Researcher: What surface does the binder cover on this target, a rhodanese-like protein from Crocosphaera watsonii?

Target: MNQFQSPPVISVEELGIRLDQDPDGLQLIDVREPQEVEIAYIEGFEVLSLSKFEQWSREIAQNFDPHKETLVLCHHGMRSEQMCLWLLNNGFTNVKNITGGIAAYSAKVDRRIPQY

Starting antibody Fv: VH: DVQLQESGPSLVKPSQTLSLTCSVTGDSITNSQWSWIRKFPGNRLEYMGFVNRFLTPSYNPSLKSRISITRDTSKNQYYLDLNSVTTEDTATYYCANRLLRYWGQGTLVTVSA VL: DIVLTQSPATLSVTPGNSVSLSCRASQSLNQRLHWYQQKSHESPRLLIKYEDELVSGIPSRFSGSGSGTDFTLSINSVETEDFGMYFCQQSVRRLRTFGGGTKLEIK

Predicted starting complex, target first:
């Protein structure tokens, strides 16, 4: 059965709470490009740049638990939405898109992180 | 409680590879990112790099051609290999988590003929 | 490249007096500056995170302050256990850099 779906989401405010409590209980993925990460990043995220998808996607099940809560970040939430859908179609069962991305996180949660 | 312990040789000859092991207890190394740092005899600290889950590590550019950081999840260990050492690589080597909150005790490695 | 310049290189103090240690950055860090203490034969210990946030378990005589490029670690009424090296460290980039350190020693 084919249908259009949006992935589950998490707000940047809730992300901030979770990162302050126990980030090790989360699988944290940032799909932005390296030059974006040089400008701004959130601690604890592993950078899996979409431009390198072919390199890391073959190993994802070996390196992540597909049933552990997985949060996906990009700049505004659009690239990460696509990644969430791919993960859900590839055996991941607990995936959420971070709404508004690092831009919203910087504006609403942690002003130390630069806007760009 | 996360604990880190460095192990390896205390003496390495010039031109050889310096190889160190960090053993992690109290957490799985798959749950975080892990770093190597060194302190030179003049008390200067140098962040060497870190490894993540996908073995795509980030290295200090000054070491990029000589450094390798790898891991073995079955042993809960990660490793430093530094090729072609000289006496200028004499330092105390520390393993630490990427946030630099948890540190090993450090191991002095001397490079001399 | 983000360069952190610490001064003075050595600071001699009599216990009971207060001191300030300086860290100057080559660019704005926007509070992403941290302070570490390393005593003889010990690993570095995080004292202050994000310019001015005292780490749990660190004595309240330690404090941090600063602006975007100029940062200060203050120790109010230095105790004998405080002697050692102090380093600033930036987290603007994932590859950290440290300042050259300040040695705090007994006068």

Modeller: It covers a glutamate-rich loop, a neighbouring hydrophobic patch and part of the C-terminal tail. All structures and binding changes here are computed predictions, not observations. Numbering is sequential along each chain, and residues without a VH or VL label are the target's. Each step is compared with the incumbent, the best design so far.

Researcher: What do VH N31R in CDR-H1 and VL R94I in CDR-L3 do together?

Modeller: The predicted effect is strongly negative. VH N31 only grazes D24 and K68, and arginine finds no stable partner. VL R94 lies against V37 and Y41, whereas isoleucine keeps only V37. VH R98 also loses its salt bridge to E43. Either substitution could be responsible.

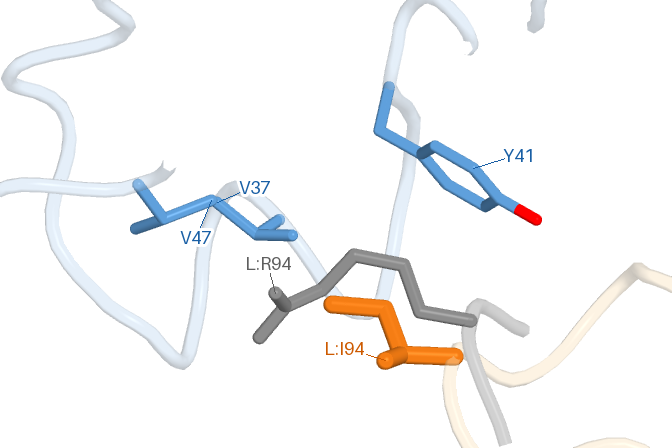
VL R94I near V37, Y41 and V47, with the old side chain gray, the new orange and the target blue. Dashes in these pictures mark polar contacts in a single prediction; the description keeps to bonds found in a majority of the models.

Researcher: And VH N52T with VH F54M, in CDR-H2?

Modeller: This pair is predicted to bind more tightly and becomes the incumbent. Threonine keeps asparagine's packing against E46 and adds a hydrogen bond to it. Methionine, like phenylalanine, makes a backbone hydrogen bond to E46 and nestles against L48, W56, E59, I60, N63 and F64. The new bond may help, as may methionine's flexibility, but neither substitution is isolated.

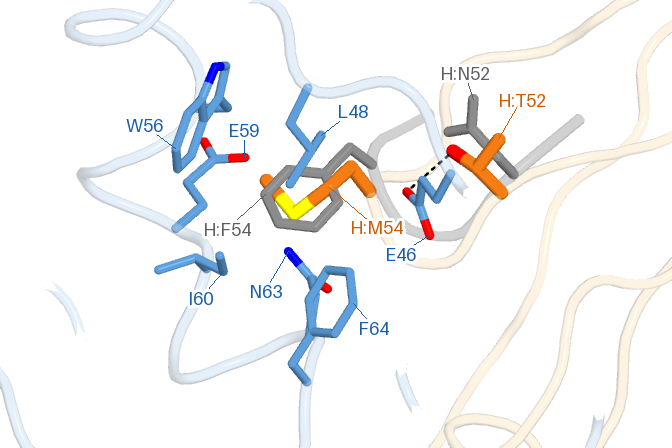
VH N52T and VH F54M with E46, L48, W56, I60 and F64.

Researcher: How about VH N31W with VH M54H?

Modeller: That design is far inferior by the score. Tryptophan only brushes K68, which asparagine rests against in the incumbent. Histidine keeps just L48 from methionine's patch and loses the backbone bond to E46. A polar ring plausibly suits this greasy surface poorly, though tryptophan may share the blame.

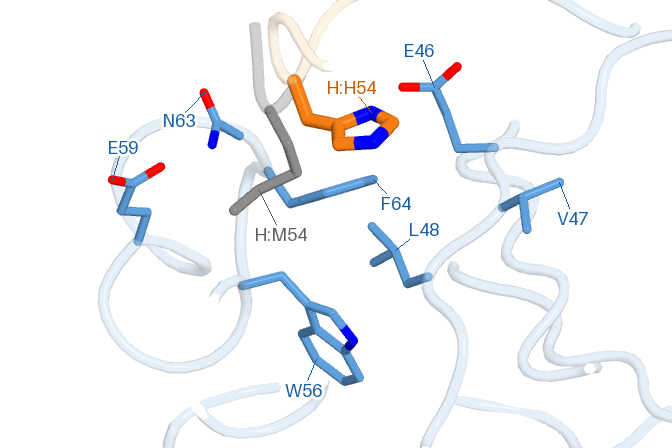
VH M54H beside E46, L48, W56 and F64.

Researcher: What about VH S58Y, further along CDR-H2?

Modeller: The predicted effect is roughly neutral, so the incumbent stays. Neither serine nor tyrosine holds a contact with the target, which leaves the larger ring no evident job.

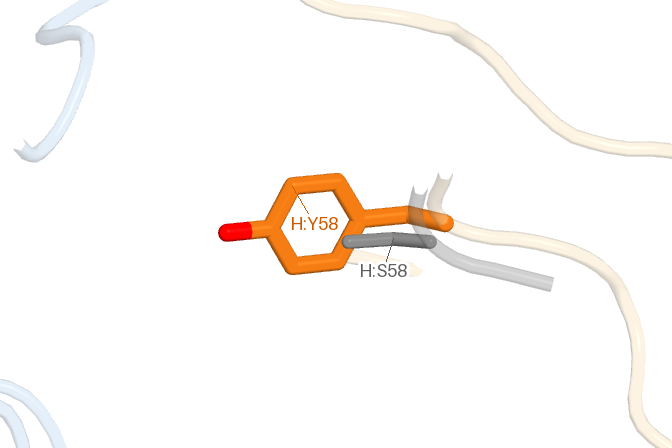
VH S58Y, with no target residue close enough to draw.

Researcher: What comes of VL S91D and VL R94L, in CDR-L3?

Modeller: The predicted effect is positive, and both are carried forward. Aspartate keeps serine's backbone hydrogen bond to Y41 but trades a hydrogen bond with E43 for an unfavourable like-charge approach. Leucine keeps arginine's contact with Y41 without that to V37. These changes hardly explain a gain, although VL R32 now leans on Y41 and VH R98 on G44, so the neighbours may be better seated.

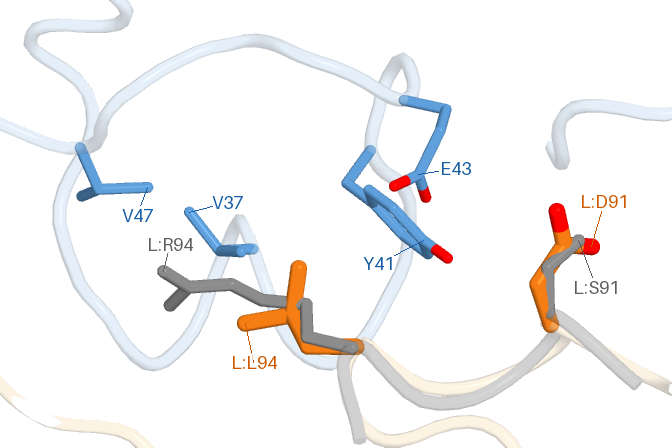
VL S91D and VL R94L near V37, Y41 and E43.

Researcher: Does VH T52K suit the acidic surface?

Modeller: It is predicted to bind much more weakly. Lysine still touches E46, but loses threonine's hydrogen bond and forms no salt bridge. Its long chain probably carries the charge past a partner that a short hydroxyl reaches.

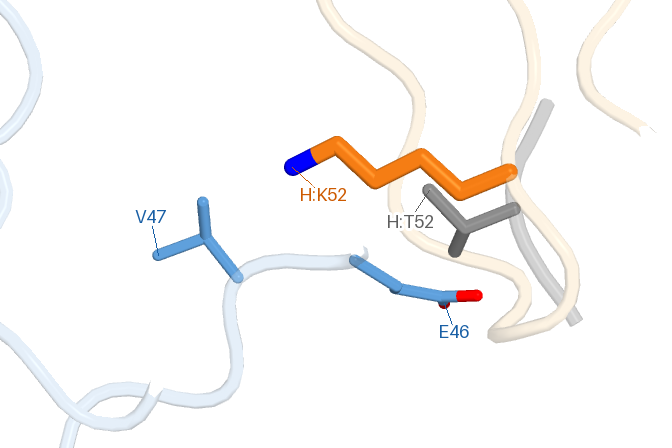
VH T52K next to E46 and V47.

Researcher: And VL R96S, in CDR-L3?

Modeller: The predicted effect is large and negative. Arginine forms a salt bridge with E43, while serine, short and uncharged, has no lasting contact. Since this substitution comes alone, it is good evidence that the bridge matters.

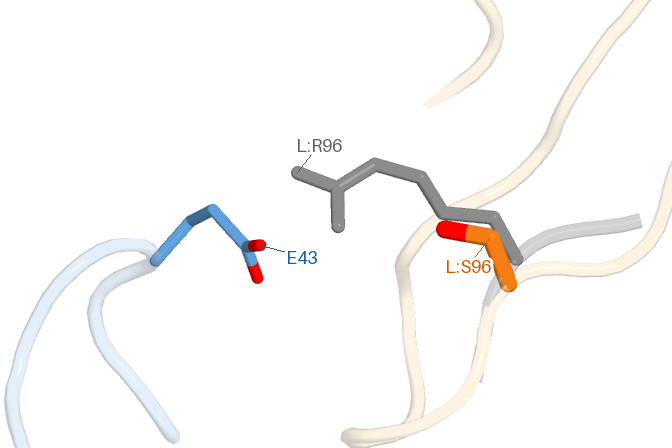
VL R96S with E43.

Researcher: How do VH R53K in CDR-H2 and VL L94I fare?

Modeller: By the score they are greatly inferior. Lysine retains the backbone bond to E46 and the contact with F64, but drops arginine's salt bridge to E46. Isoleucine sits against Y41 as leucine does. The lost bridge is the more visible suspect, though isoleucine is not cleared.

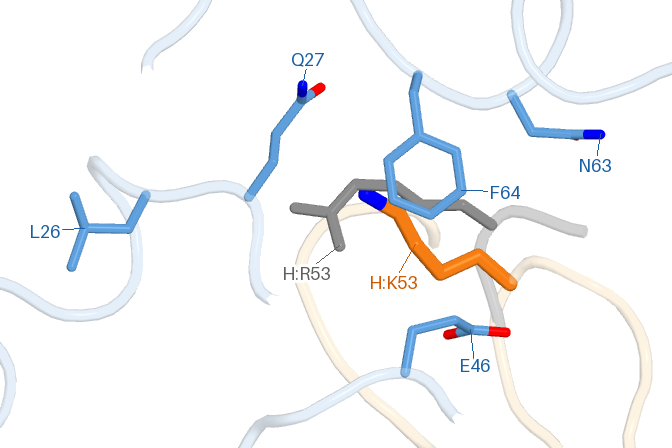
VH R53K near E46, N63 and F64.

Researcher: What about VL V92I and VL R93G, in CDR-L3?

Modeller: Much weaker binding is predicted. Valine's faint contact with Y41 vanishes with isoleucine, and glycine lacks the backbone hydrogen bond that VL R93 makes to Y41. Glycine may loosen the loop, but the substitutions cannot be judged separately.

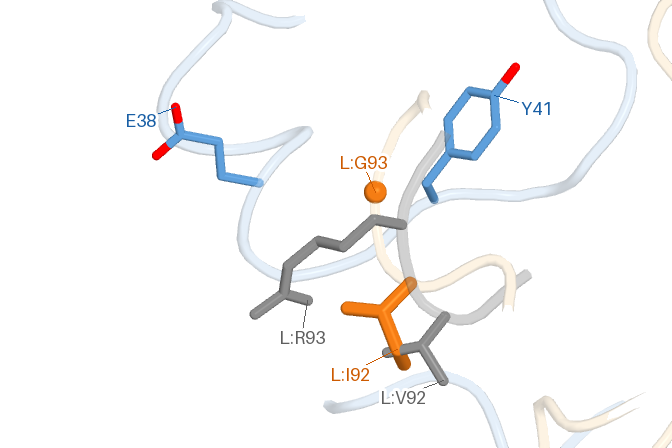
VL V92I and VL R93G by E38 and Y41.

Researcher: What if VH M54F and VL D91S restore those starting residues?

Modeller: The predicted effect is sharply negative. Phenylalanine covers methionine's patch except for E59. Serine keeps the backbone bond to Y41 and removes the like charge near E43, which would seem helpful. Elsewhere, VH N97 loses its hydrogen bond to D24 and VH L99 its contact with P23. At least one of the replaced residues appears valuable, but which is unresolved.

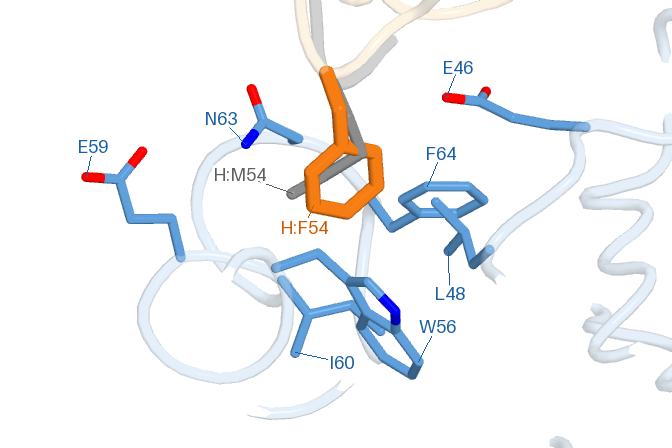
VH M54F among L48, W56, E59, I60 and F64.

Researcher: And VH S58Y again, on the present incumbent?

Modeller: This time it is superior by the score and is kept. Tyrosine just brushes V47, where serine has no stable contact. VH Q33 gains packing against E46, VH R53 against N63, and VL R32 a hydrogen bond to the Y41 backbone. The benefit may be indirect, and seems to depend on the CDR-L3 substitutions now present.

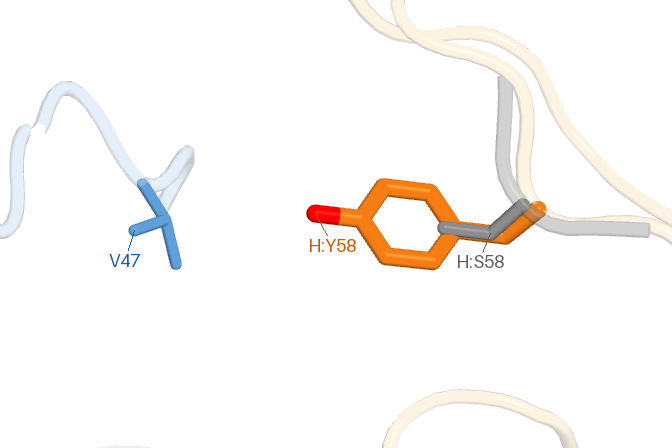
VH S58Y near V47.

Researcher: What does VH R53K do alone?

Modeller: It is predicted to bind more weakly. The backbone bond and F64 contact survive, but the E46 salt bridge and packing against E46 and N63 go. Positive charge is apparently insufficient, and arginine's broad, flat guanidinium group may be what fits.

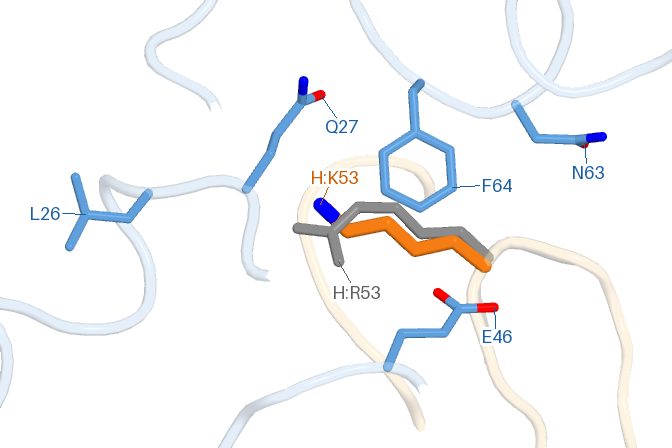
VH R53K with E46, N63 and F64.

Researcher: How about VH R53Y with VH R98D, in CDR-H3?

Modeller: The result is far inferior by the score, and the model cannot place this variant reliably, so its contacts are unknown. In the incumbent, VH R53 bridges to E46, while VH R98 bridges to E43, touches G44 and hydrogen-bonds to the F45 backbone. Removing both positive charges and adding a negative one plausibly clashes with this acidic loop.

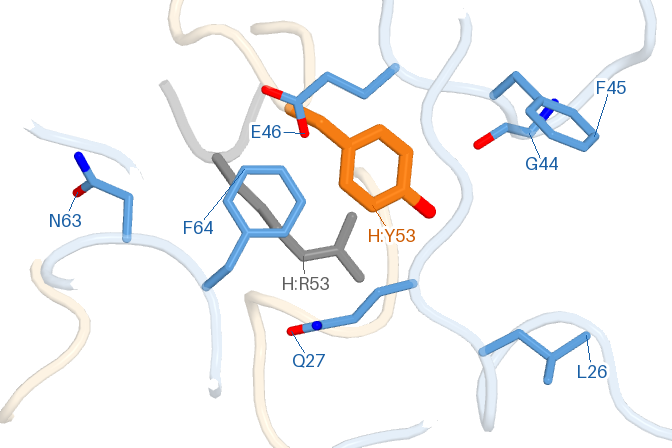
VH R53Y near E46, N63 and F64, with the variant laid onto the earlier design's pose.

Researcher: And VH R98Y with VL V92E?

Modeller: The predicted effect is heavily negative, again without a trustworthy pose. Tyrosine cannot replace the E43 salt bridge, and glutamate adds negative charge where valine skims Y41. Both unplaced variants lack VH R98, which suggests it matters, though each carries another substitution.

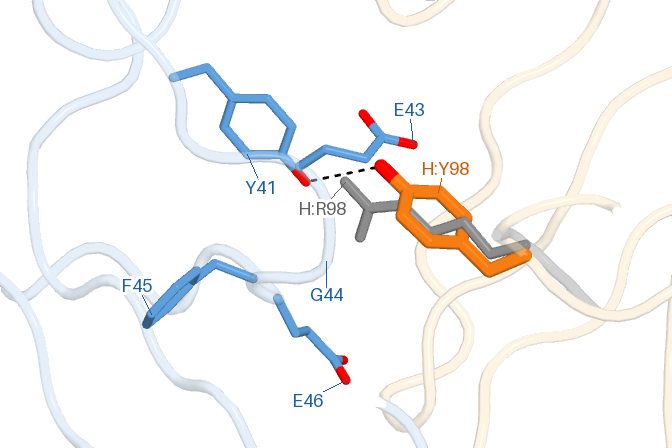
VH R98Y beside E43, G44 and F45.

Researcher: What about VL Y50F, in CDR-L2?

Modeller: Predicted binding is essentially unchanged, and tyrosine stays. Either ring lies against R112, so the hydroxyl seems dispensable.

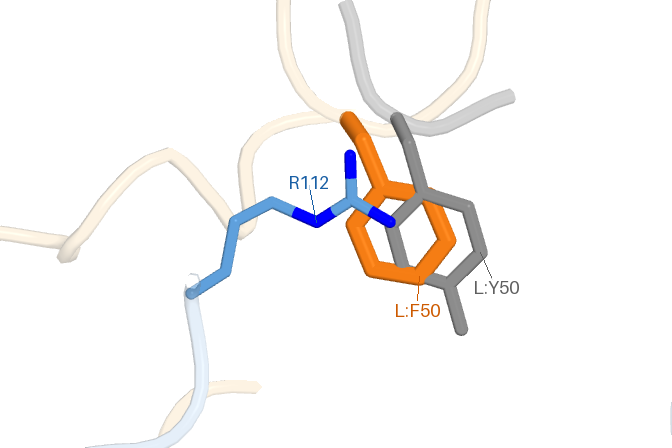
VL Y50F against R112.

Researcher: And VH R53K with the framework substitution VL K49N?

Modeller: That combination is predicted to bind far more weakly. VH K53 keeps only the backbone bond to E46, and asparagine loses VL K49's salt bridge to D20. The drop exceeds that for VH R53K alone on the same incumbent, suggesting that the framework lysine contributes too.

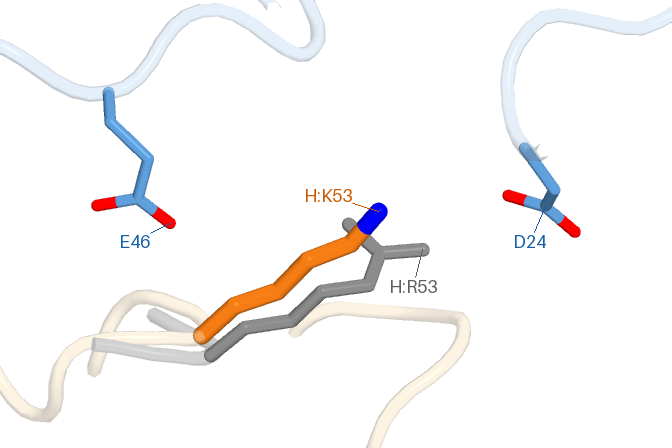
VH R53K near D24 and E46, with the old binder laid onto the new pose.

Researcher: Which design is best overall?

Modeller: The incumbent carrying VH N52T, VH F54M, VH S58Y, VL S91D and VL R94L. It is predicted to bind far more tightly than the start, with a confidently modelled interface.

Final design: VH: DVQLQESGPSLVKPSQTLSLTCSVTGDSITNSQWSWIRKFPGNRLEYMGFVTRMLTPYYNPSLKSRISITRDTSKNQYYLDLNSVTTEDTATYYCANRLLRYWGQGTLVTVSA VL: DIVLTQSPATLSVTPGNSVSLSCRASQSLNQRLHWYQQKSHESPRLLIKYEDELVSGIPSRFSGSGSGTDFTLSINSVETEDFGMYFCQQDVRLLRTFGGGTKLEIK

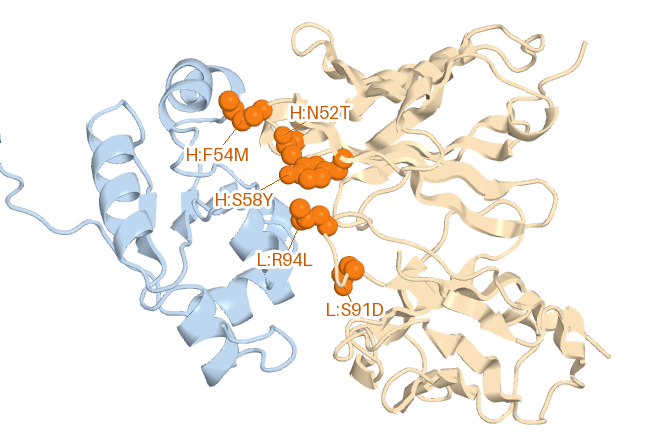
The whole final complex, with the target pale blue, the binder pale orange and the side chains that differ from the start as orange spheres.

Researcher: So what does this target want from a binder?

Modeller: The predictions favour well-placed positive charges facing its acids: VH R53 at E46, VL R96 and probably VH R98 at E43, and probably VL K49 at D20. They favour a short hydrogen-bonding residue, VH T52, at E46, and a hydrophobic one, VH M54, against L48, W56, I60 and F64.

Around Y41, the preferred CDR-L3 makes backbone bonds from VL D91 and VL R93 and packs with VL L94, though their individual contributions are unresolved. Either tyrosine or phenylalanine serves at VL 50 against R112, and VH Y58 helps only in some contexts.

The predictions argue against lysine at VH 52 or VH 53 and serine at VL 96. Less certainly, because these come in pairs, they discourage large residues at VH 31, histidine at VH 54, glycine at VL 93, isoleucine at VL 94 and any loss of VH R98.